Designing a minibinder against a dihydrodipicolinate synthase family protein

The surface this binder covers is a set of largely hydrophobic strands, bordered by loops and helices, on a dihydrodipicolinate synthase family protein from Lachnospiraceae. The 74-residue binder pairs its first and fifth strands with the target's backbone. All structures and binding effects described here are inferred by computation, and none has been observed experimentally.

Target sequence: KKKKTIEMAKEAKEAGADGILLMPPHMWLRFGMNPDAPFEYVKDVAEGADIDIIIHLYPATSKAFYPVETLIKMCKEIDHVKCIKMGTRVTSIYEHDVRLLRQECPDISLITCHDETLCVSWFPGMDGALIGFAGCVPEIICPAREVFANPDKHTLKEAQDWSDRIYHISQAIYGGGQPS

Starting binder: MPDLSRIVAFAIDDPADGDRVRLMIRDDPDDPVAVWPGRFDTDPRIDLLVLTFEHDGRVLRIAIIDEDNARRLS

Backbone model:
């Protein structure tokens, strides 16, 4: 499976891709993974294809979830790792991991995919988001993110108002359900 | 060459809007976040799902590597 993934990454590089969004192998979702396997997988793909990586992090309840210590090792030891799409979903783990990643790996971009709790997801110091609802496009995401990224230039009321606005947009798109 | 460590967000548009996407990226360390229009497409040369963003003559392409590739599975 690593050989097939590496070959796809090589083809993407040859076709002009600047980077890849790299998912875990599907076997890990069903059977779990050895503790060192995620690091070796990301390293092998990144170096084998000579291509930059956005790590796709699965929910903390998943058998394919990467522990934060592994993520830190990837960021520090694999030069091609540039960004993590944080799909943790368990708030206490998410807040811990984001803060530790920001402390240990400040040059790595962290983007949340927690559509319904986007603003809350930004409080620990996230850089941004990868989200699926079209109603929350750049005209909404960029000004909302500006407030959370620059707290000295804005008020808590502004943050609360953006949080409320994004919540209502999410309700309109998802019908009051959780994205999953 | 675009720097993926400067990515702020991908916003994936409504499928009814032609699978359009937007990249939010910090072009310059001191500049506000730039917004690059883009699209979600299958590159026929590699049969992979690709996000392609273009702004002011600059291009960023990100291939989605899933074992089953979402485009080929649909």
């Amino acid at each position: 499976k690593k050989k097939k993934t590496i070959e796809m990454a090589k083809e993407a590089k040859e076709a002009g891709a600047d980077g890849i969004l790299l998912m875990p192998p599907h076997m890990w979702l069903r059977f779990g993974m050895n503790p060192d396997a995620p690091f070796e997988y990301v390293k092998d793909v990144a170096e084998g294809a000579d291509i930059d990586i956005i790590i796709h992090l699965y929910p903390a309840t998943s058998k394919a979830f990467y522990p934060v210590e592994t993520l830190i090792k990837m960021c520090k030891e694999i030069d091609h790792v540039k960004c993590i799409k944080m799909g943790t979903r368990v708030t206490s783990i998410y807040e811990h991991d984001v803060r530790l990643l920001r402390q240990e790996c400040p040059d790595i971009s962290l983007i949340t995919c927690h559509d319904e709790t986007l603003c809350v997801s930004w409080f620990p110091g996230m850089d941004g988001a990868l989200i699926g609802f079209a109603g929350c496009v750049p005209e909404i995401i960029c000004p909302a993110r500006e407030v959370f990224a620059n707290p000295d230039k804005h008020t808590l009321k502004e943050a609360q108002d953006w949080s409320d606005r994004i919540y209502h947009i999410s309700q309109a798109i998802y019908g009051g359900g959780q994205p999953s | 060459m675009p720097d993926l460590s400067r990515i702020v967000a991908f916003a994936i548009d409504d499928p009814a809007d032609g699978d359009r996407v937007r990249l939010m990226i910090r072009d310059d360390p001191d500049d506000p976040v730039a917004v690059w229009p883009g699209r979600f497409d299958t590159d026929p040369r590699i049969d992979l799902l690709v996000l392609t963003f273009e702004h002011d003559g600059r291009v960023l392409r990100i291939a989605i590597i899933d074992e089953d590739n979402a485009r080929r599975l649909s």

Each round changes the best design so far, called the parent, and is compared with it. Changes always refer to the binder.

1. Is predicted binding diminished in the P2I/I65V variant? No, it is enhanced, and both changes are kept. Binder position 2 has no lasting target contact as either residue. On the fifth strand, Val65 does what isoleucine did, resting against the target's Met8, Ile20 and Leu22 and pairing with the backbone of Leu21 and Met23. The contacts leave the gain unexplained.

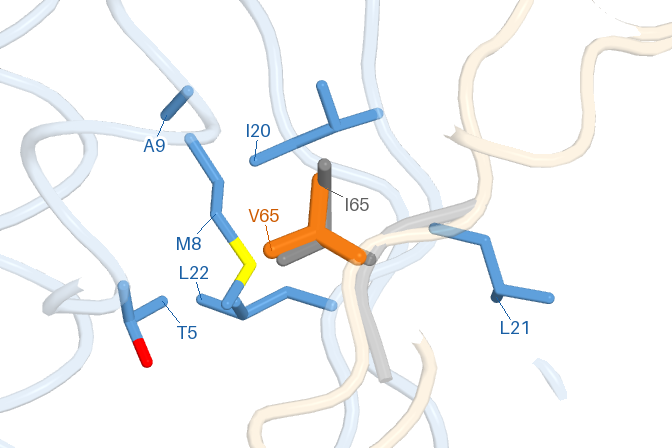
I65V near the target's Met8, Ile20 and Leu22, with the old side chain gray, the new one orange and target residues blue. Here and below, any dashes link polar atoms that lie close in one sampled model; only those that persist from model to model count as bonds in the text.

2. Would the binder be expected to bind better or worse after I46E/I62Q? Far worse, and the parent stays. The binder's loop residue Ile46 lay against the target's Glu11, Ala12 and Ala15, and its fifth-strand Ile62 against the target's Ile20 and Ile54. The variant cannot be placed reliably on the target. Polar groups probably suit these mostly nonpolar patches poorly, though either change could be responsible.

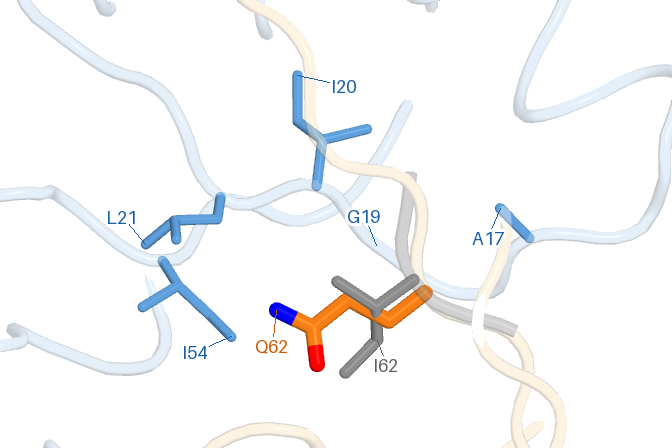
I62Q beside the target's Ile20, Leu21 and Ile54.

3. True or false: would F10I/M24L favor binding relative to the parent? True, by prediction, and both changes carry forward. On the binder's first strand, Ile10 keeps the backbone bonds to the target's Ala129 and Ile131 and the contact with Leu130, but gives up Ile111. On its second strand, Leu24 retains the target's Cys142 while leaving Pro138 and Ile141. These compact hydrophobic residues may fit more comfortably, but no added contact accounts for the gain.

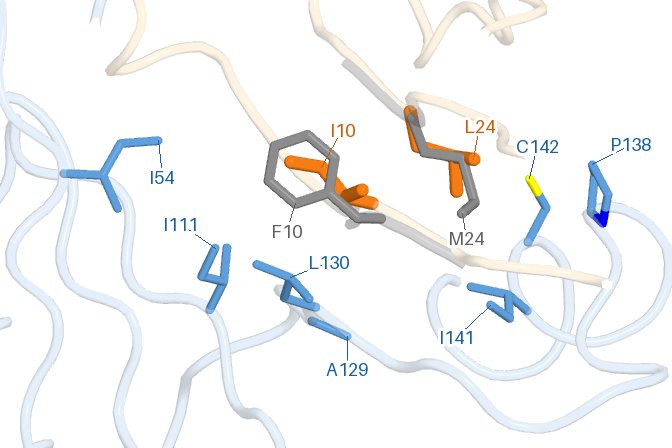
F10I and M24L with the target's Ile111, Leu130, Pro138, Ile141 and Cys142.

4. Does R26E/E67P diminish modelled binding? No, it is about the same, so the parent is retained. The binder's Arg26 formed a salt bridge with the target's Asp127 but sat near the like-charged Arg145; Glu26 bridges to Arg145 instead. In the loop after the fifth strand, Pro67 lies along the target's Met23, Pro24 and Pro25, dropping glutamate's hydrogen bond to the His26 backbone. The binder's Asp66 also loses its bond to that histidine. Gains and losses may cancel.

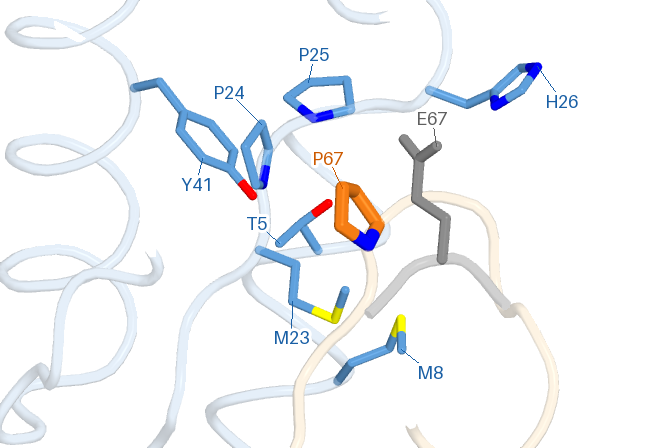
E67P alongside the target's Met23, Pro24, Pro25 and His26.

5. Is binding better or worse after I10E/E67Q? Much worse, the prediction says, and neither change is kept. The binder's Glu10 loses the backbone pairing and the contact with the target's Leu130, while its Gln67 lets go of the target's Pro25 and His26. A charge on a hydrophobic strand is a plausible cause, but both sites come loose together.

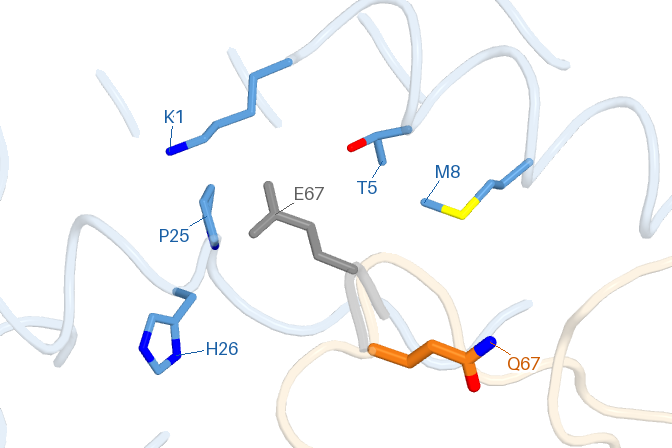
E67Q near the target's Pro25 and His26.

6. Is it true that L60W/I62Y would favor binding? No, it is predicted to disfavor it strongly, and the parent stands. On the binder's fifth strand, Trp60 only grazes the target's Asp18, where leucine rested, and Tyr62 leaves the target's Ile20 and Ile54 for Asp18 and Gly19. The binder's Leu4 and Ser5 also lose the target's Lys82. The rings may be too bulky here.

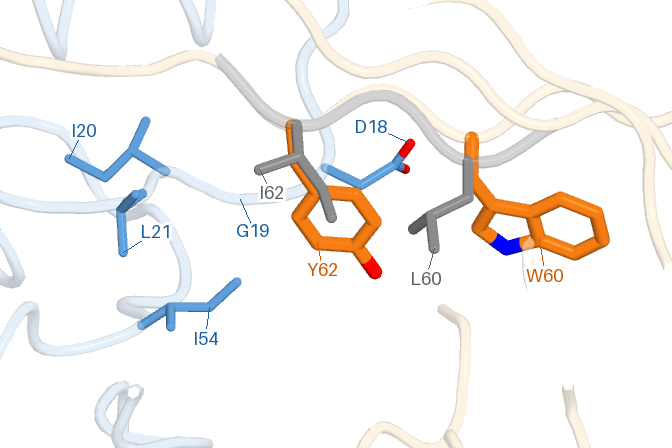
L60W and I62Y with the target's Asp18, Gly19, Ile20 and Ile54.

7. Is binding expected to be diminished by D3L/V33G? Yes, and the variant is dropped. The binder's loop residues Asp3 and Val33 only brushed the target's Lys82 and Arg145, respectively, and their replacements make no lasting contact. The binder's Ala9 also slips off the target's Ala129. Such small losses explain little, although glycine might loosen the binder's fold.

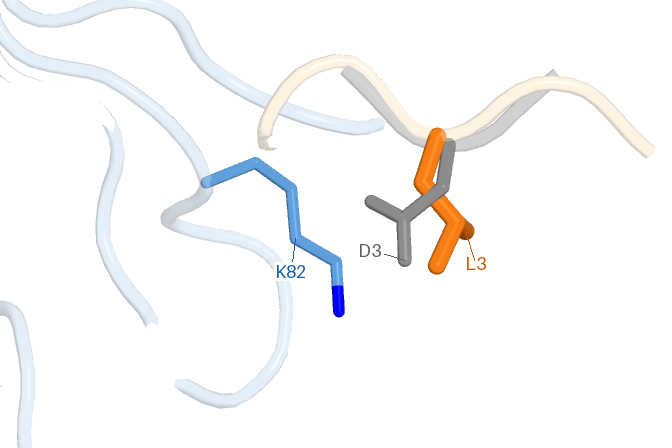
D3L near the target's Lys82.

8. Would E67L/D68Y make predicted binding better or worse? Far worse, so the parent remains. The binder's Leu67 touches the target's Lys1 and Pro25 but loses glutamate's hold on His26. Next door, Tyr68 keeps aspartate's contact with that histidine and adds a hydrogen bond, while the binder's Asp66 loses its own. Larger or greasier residues may suit this loop poorly, but the contacts offer no clear cause.

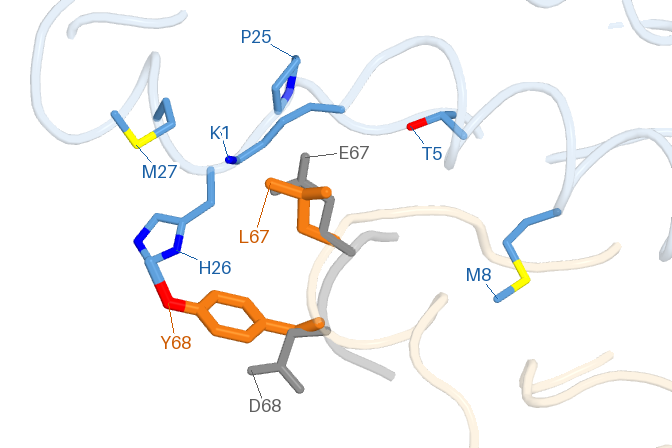
E67L and D68Y beside the target's Lys1, Pro25 and His26.

9. True or false: should I10A/D66E improve on the parent? False; computed binding falls sharply, and both changes are discarded. The binder's Ala10 hardly reaches the target's Leu130 and Ile131, and its backbone pairing is gone. Its Glu66 stays against the target's Met23 but lacks aspartate's bond to His26. That bond also vanished in round 4 with no net cost, which suggests, without proving, that alanine is too small for position 10.

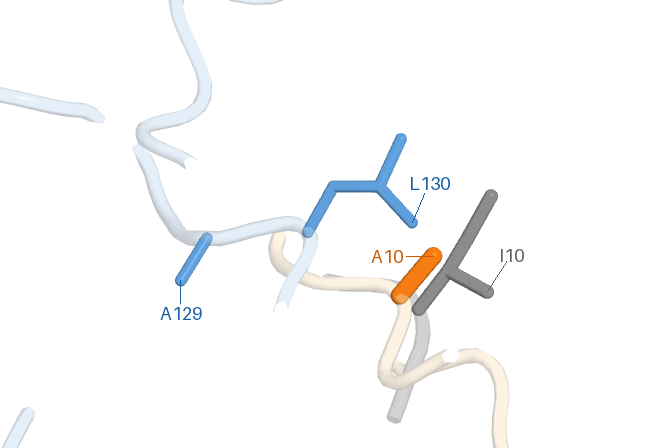
I10A next to the target's Ala129 and Leu130.

10. Does modelled binding suffer in the A63L/E67M variant? Yes, greatly, and it is set aside. On the fifth strand, Leu63 keeps alanine's backbone bonds to the target's Gly19 and Leu21 and adds contacts with Ala12 and Ile20. However, the binder's Ile46 loses the target's Ala15, and its Val65 loses Met8. Leucine may be wedging the surfaces apart, though the binder's Met67 also abandons the target's Pro25 and His26 for Lys1.

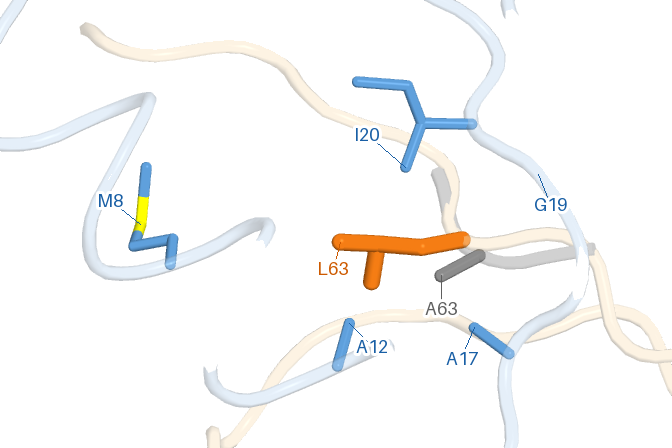
A63L among the target's Met8, Ala12 and Ile20.

11. Would the binder fare better or worse with L4D/D66Q? Much worse in predicted binding, and the parent is unchanged. The binder's loop residue Leu4 nestled against the target's Asp52, Ile54 and Lys82; Asp4 holds none of them, and the binder shifts position. Its Gln66 keeps the target's Met23 and the bond to His26, adding one to the Pro24 backbone. Losing a hydrophobic anchor beside an acidic residue seems the likelier cause.

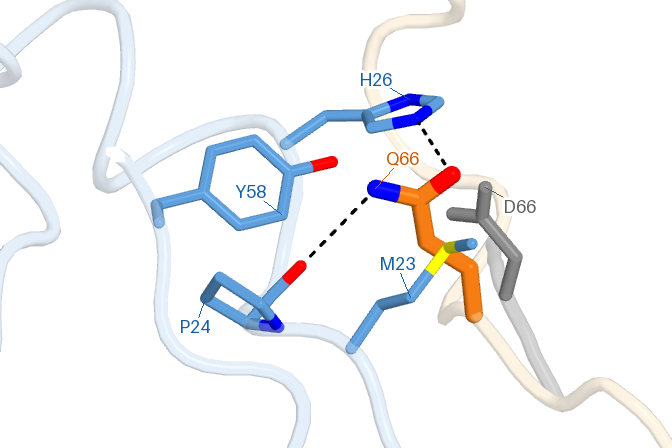
D66Q with the target's Met23, Pro24 and His26.

12. Is it true that R61Q/D66F is expected to favor binding? No, it disfavors binding heavily and is not kept. On the fifth strand, Gln61 preserves arginine's backbone bonds to the target's Asp18 and Gly19, trading contact with Gly16 for Ala17. The binder's Phe66 stays on the target's Met23, but neither it nor its neighbor Glu67 now bonds to His26. These modest differences do not readily explain so large a drop.

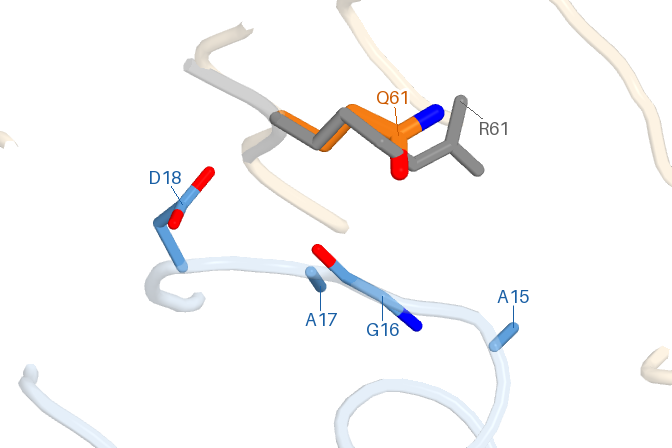
R61Q near the target's Gly16, Ala17 and Asp18.

13. Is predicted binding diminished with A11F/E67P? No, it is enhanced, and this becomes the parent. On the first strand, Ala11 scarcely reached the target, whereas Phe11 settles against the target's Ile131, Cys136, Pro138 and Ile141, and the binder's Ile12 gains backbone pairing with Phe133. The binder's Pro67 covers the target's Met23, Pro24, Pro25 and Tyr41, while its Asp66 again loses the bond to His26. Since Pro67 brought no net gain in round 4, filling a hydrophobic hollow with phenylalanine is an appealing explanation, though neither change is tested alone.

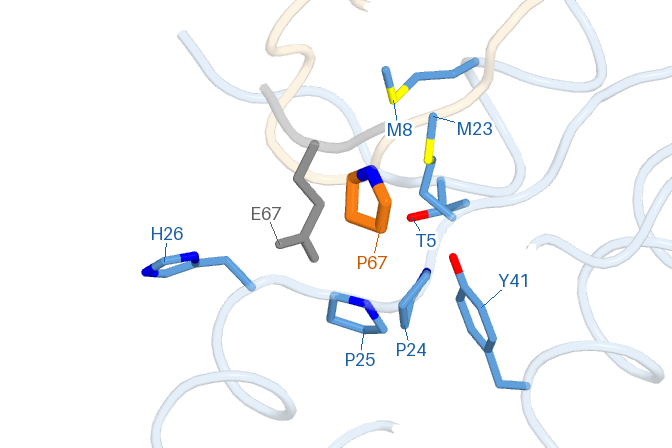
E67P against the target's Met23, Pro24, Pro25 and Tyr41.

14. Should binding be better or worse after V8W/R45L? Far worse, as computed, so the parent stays. On the first strand, Trp8 merely repeats valine's backbone pairing with the target's Ala129 and its contact with Arg145, while the binder's Phe11 loses the target's Pro138. In the binder's loop, Leu45 gives up arginine's contact with the target's Ala15, including a hydrogen bond to its backbone that leucine's side chain cannot supply. Crowding and the lost bond may both contribute.

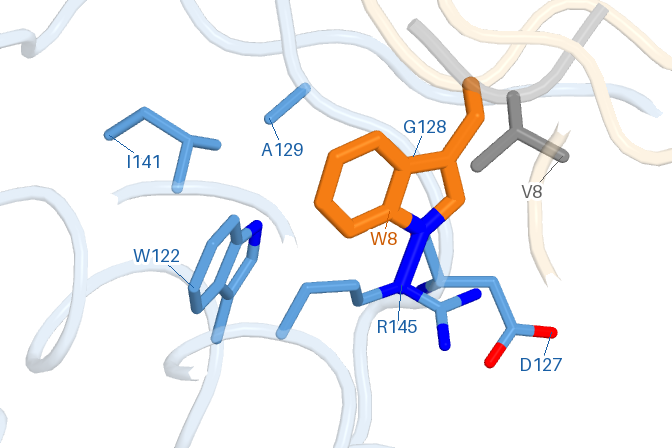
V8W beside the target's Ala129, Ile141 and Arg145.

15. True or false: would A9H/L60D favor binding? False; a steep decline is predicted, and both changes are dropped. On the first strand, His9 extends alanine's contact with the target's Ala129 to Trp122, Gly128 and Ile141 and bonds to the Ala129 backbone, but the binder's Ile12 unpairs from the target's Phe133. The binder's Asp60 replaces leucine with a negative charge beside the target's Asp18. Repulsion or a disturbed strand could outweigh the added contacts.

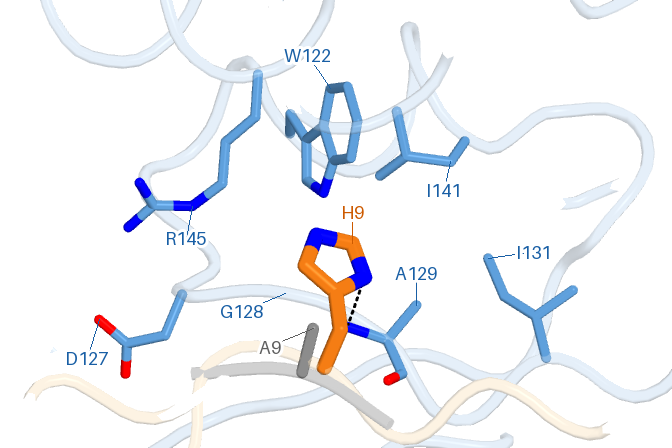
A9H among the target's Trp122, Gly128, Ala129 and Ile141.

16. Does I7E/V59I diminish expected binding? Yes, severely, and the parent is retained. The binder's loop residue Ile7 bonded through its backbone to the target's Ser109. Glu7 instead lies against the target's Asp127 and forms a salt bridge with Arg145, while the binder's Arg6 takes over Ser109 and its Leu4 loses Gly19 and Asp52. Fifth-strand position 59 only skims the target's Asp18 either way. The loop appears to slip out of register, which may cost more than the salt bridge returns.

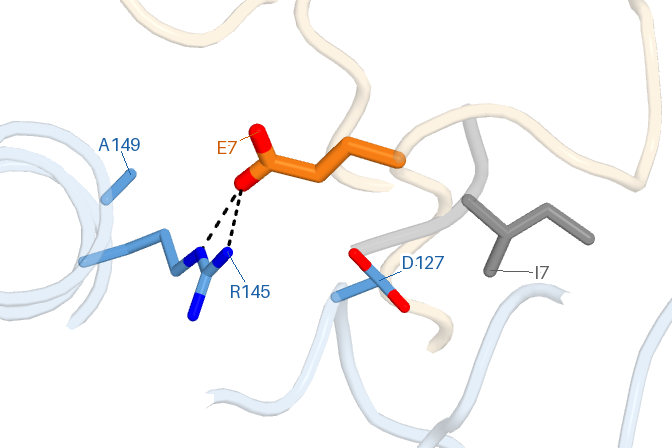
I7E near the target's Asp127 and Arg145, with the old binder laid onto the new pose.

17. Would the binder bind better or worse after L4Y/V59N? Worse, by prediction, and neither change is kept. The binder's Tyr4 retains the target's Asp52, Ile54 and Lys82, exchanges Asp18 and Gly19 for Cys83, and takes over the backbone bond to Ser109 from the binder's Ile7. Its Asn59, like valine, hardly meets the target's Asp18. The ring may displace the loop, or asparagine may weaken the fifth strand.

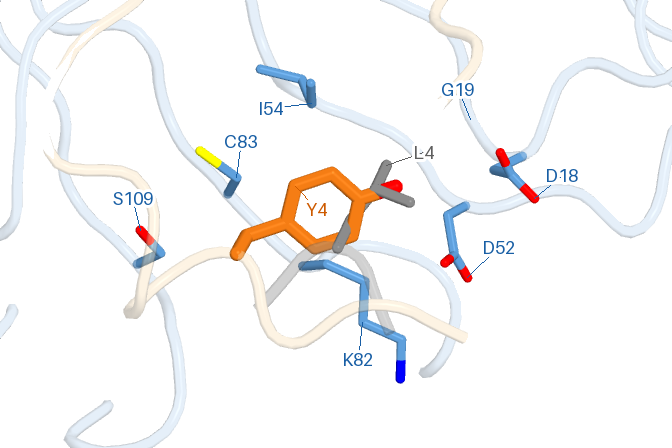
L4Y with the target's Asp52, Ile54, Lys82, Cys83 and Ser109.

The best design is the one from round 13. It carries P2I/F10I/A11F/M24L/I65V/E67P and is predicted to bind far better than the starting binder, with a confidently modelled interface.

Final binder: MIDLSRIVAIFIDDPADGDRVRLLIRDDPDDPVAVWPGRFDTDPRIDLLVLTFEHDGRVLRIAIVDPDNARRLS

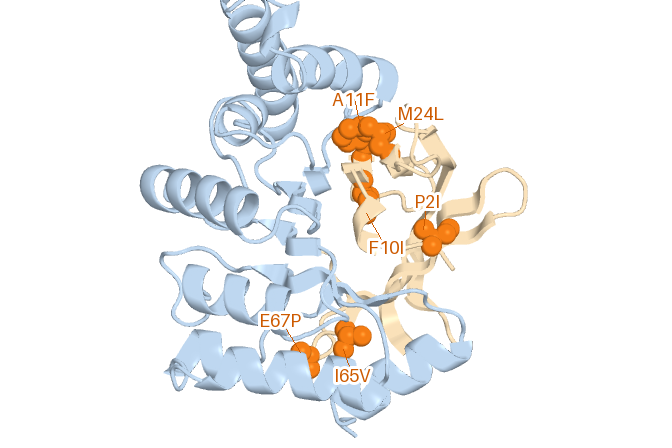
The final complex, with the target pale blue, the binder pale orange and side chains that differ from the start as orange spheres.

What does this target want? The predictions favor two paired strands: binder positions 8, 10 and 12 along the target's Ala129 to Phe133, and positions 61, 63 and 65 along its Asp18 to Met23. Because changes came in pairs, individual side-chain preferences remain inferences.

The favored binder has medium-sized hydrophobic residues at Leu4, Ile10, Leu24, Ile46, Ile62 and Val65, small ones at Ala9 and Ala63, and an aromatic ring at Phe11 facing the target's Ile131, Cys136, Pro138 and Ile141. At the edges, the binder's Arg45 bonds to the backbone of the target's Ala15, and its Pro67, flanked by aspartates, lies along the target's Met23 to Pro25.

The predictions argue against negative charge at binder positions 4, 7, 10, 46 and 60, against shrinking position 10 to alanine or making position 62 polar, and against extra bulk at positions 8, 9, 60, 62 and 63. An added contact or salt bridge is no guarantee of improvement, particularly when neighboring residues lose their places on the target.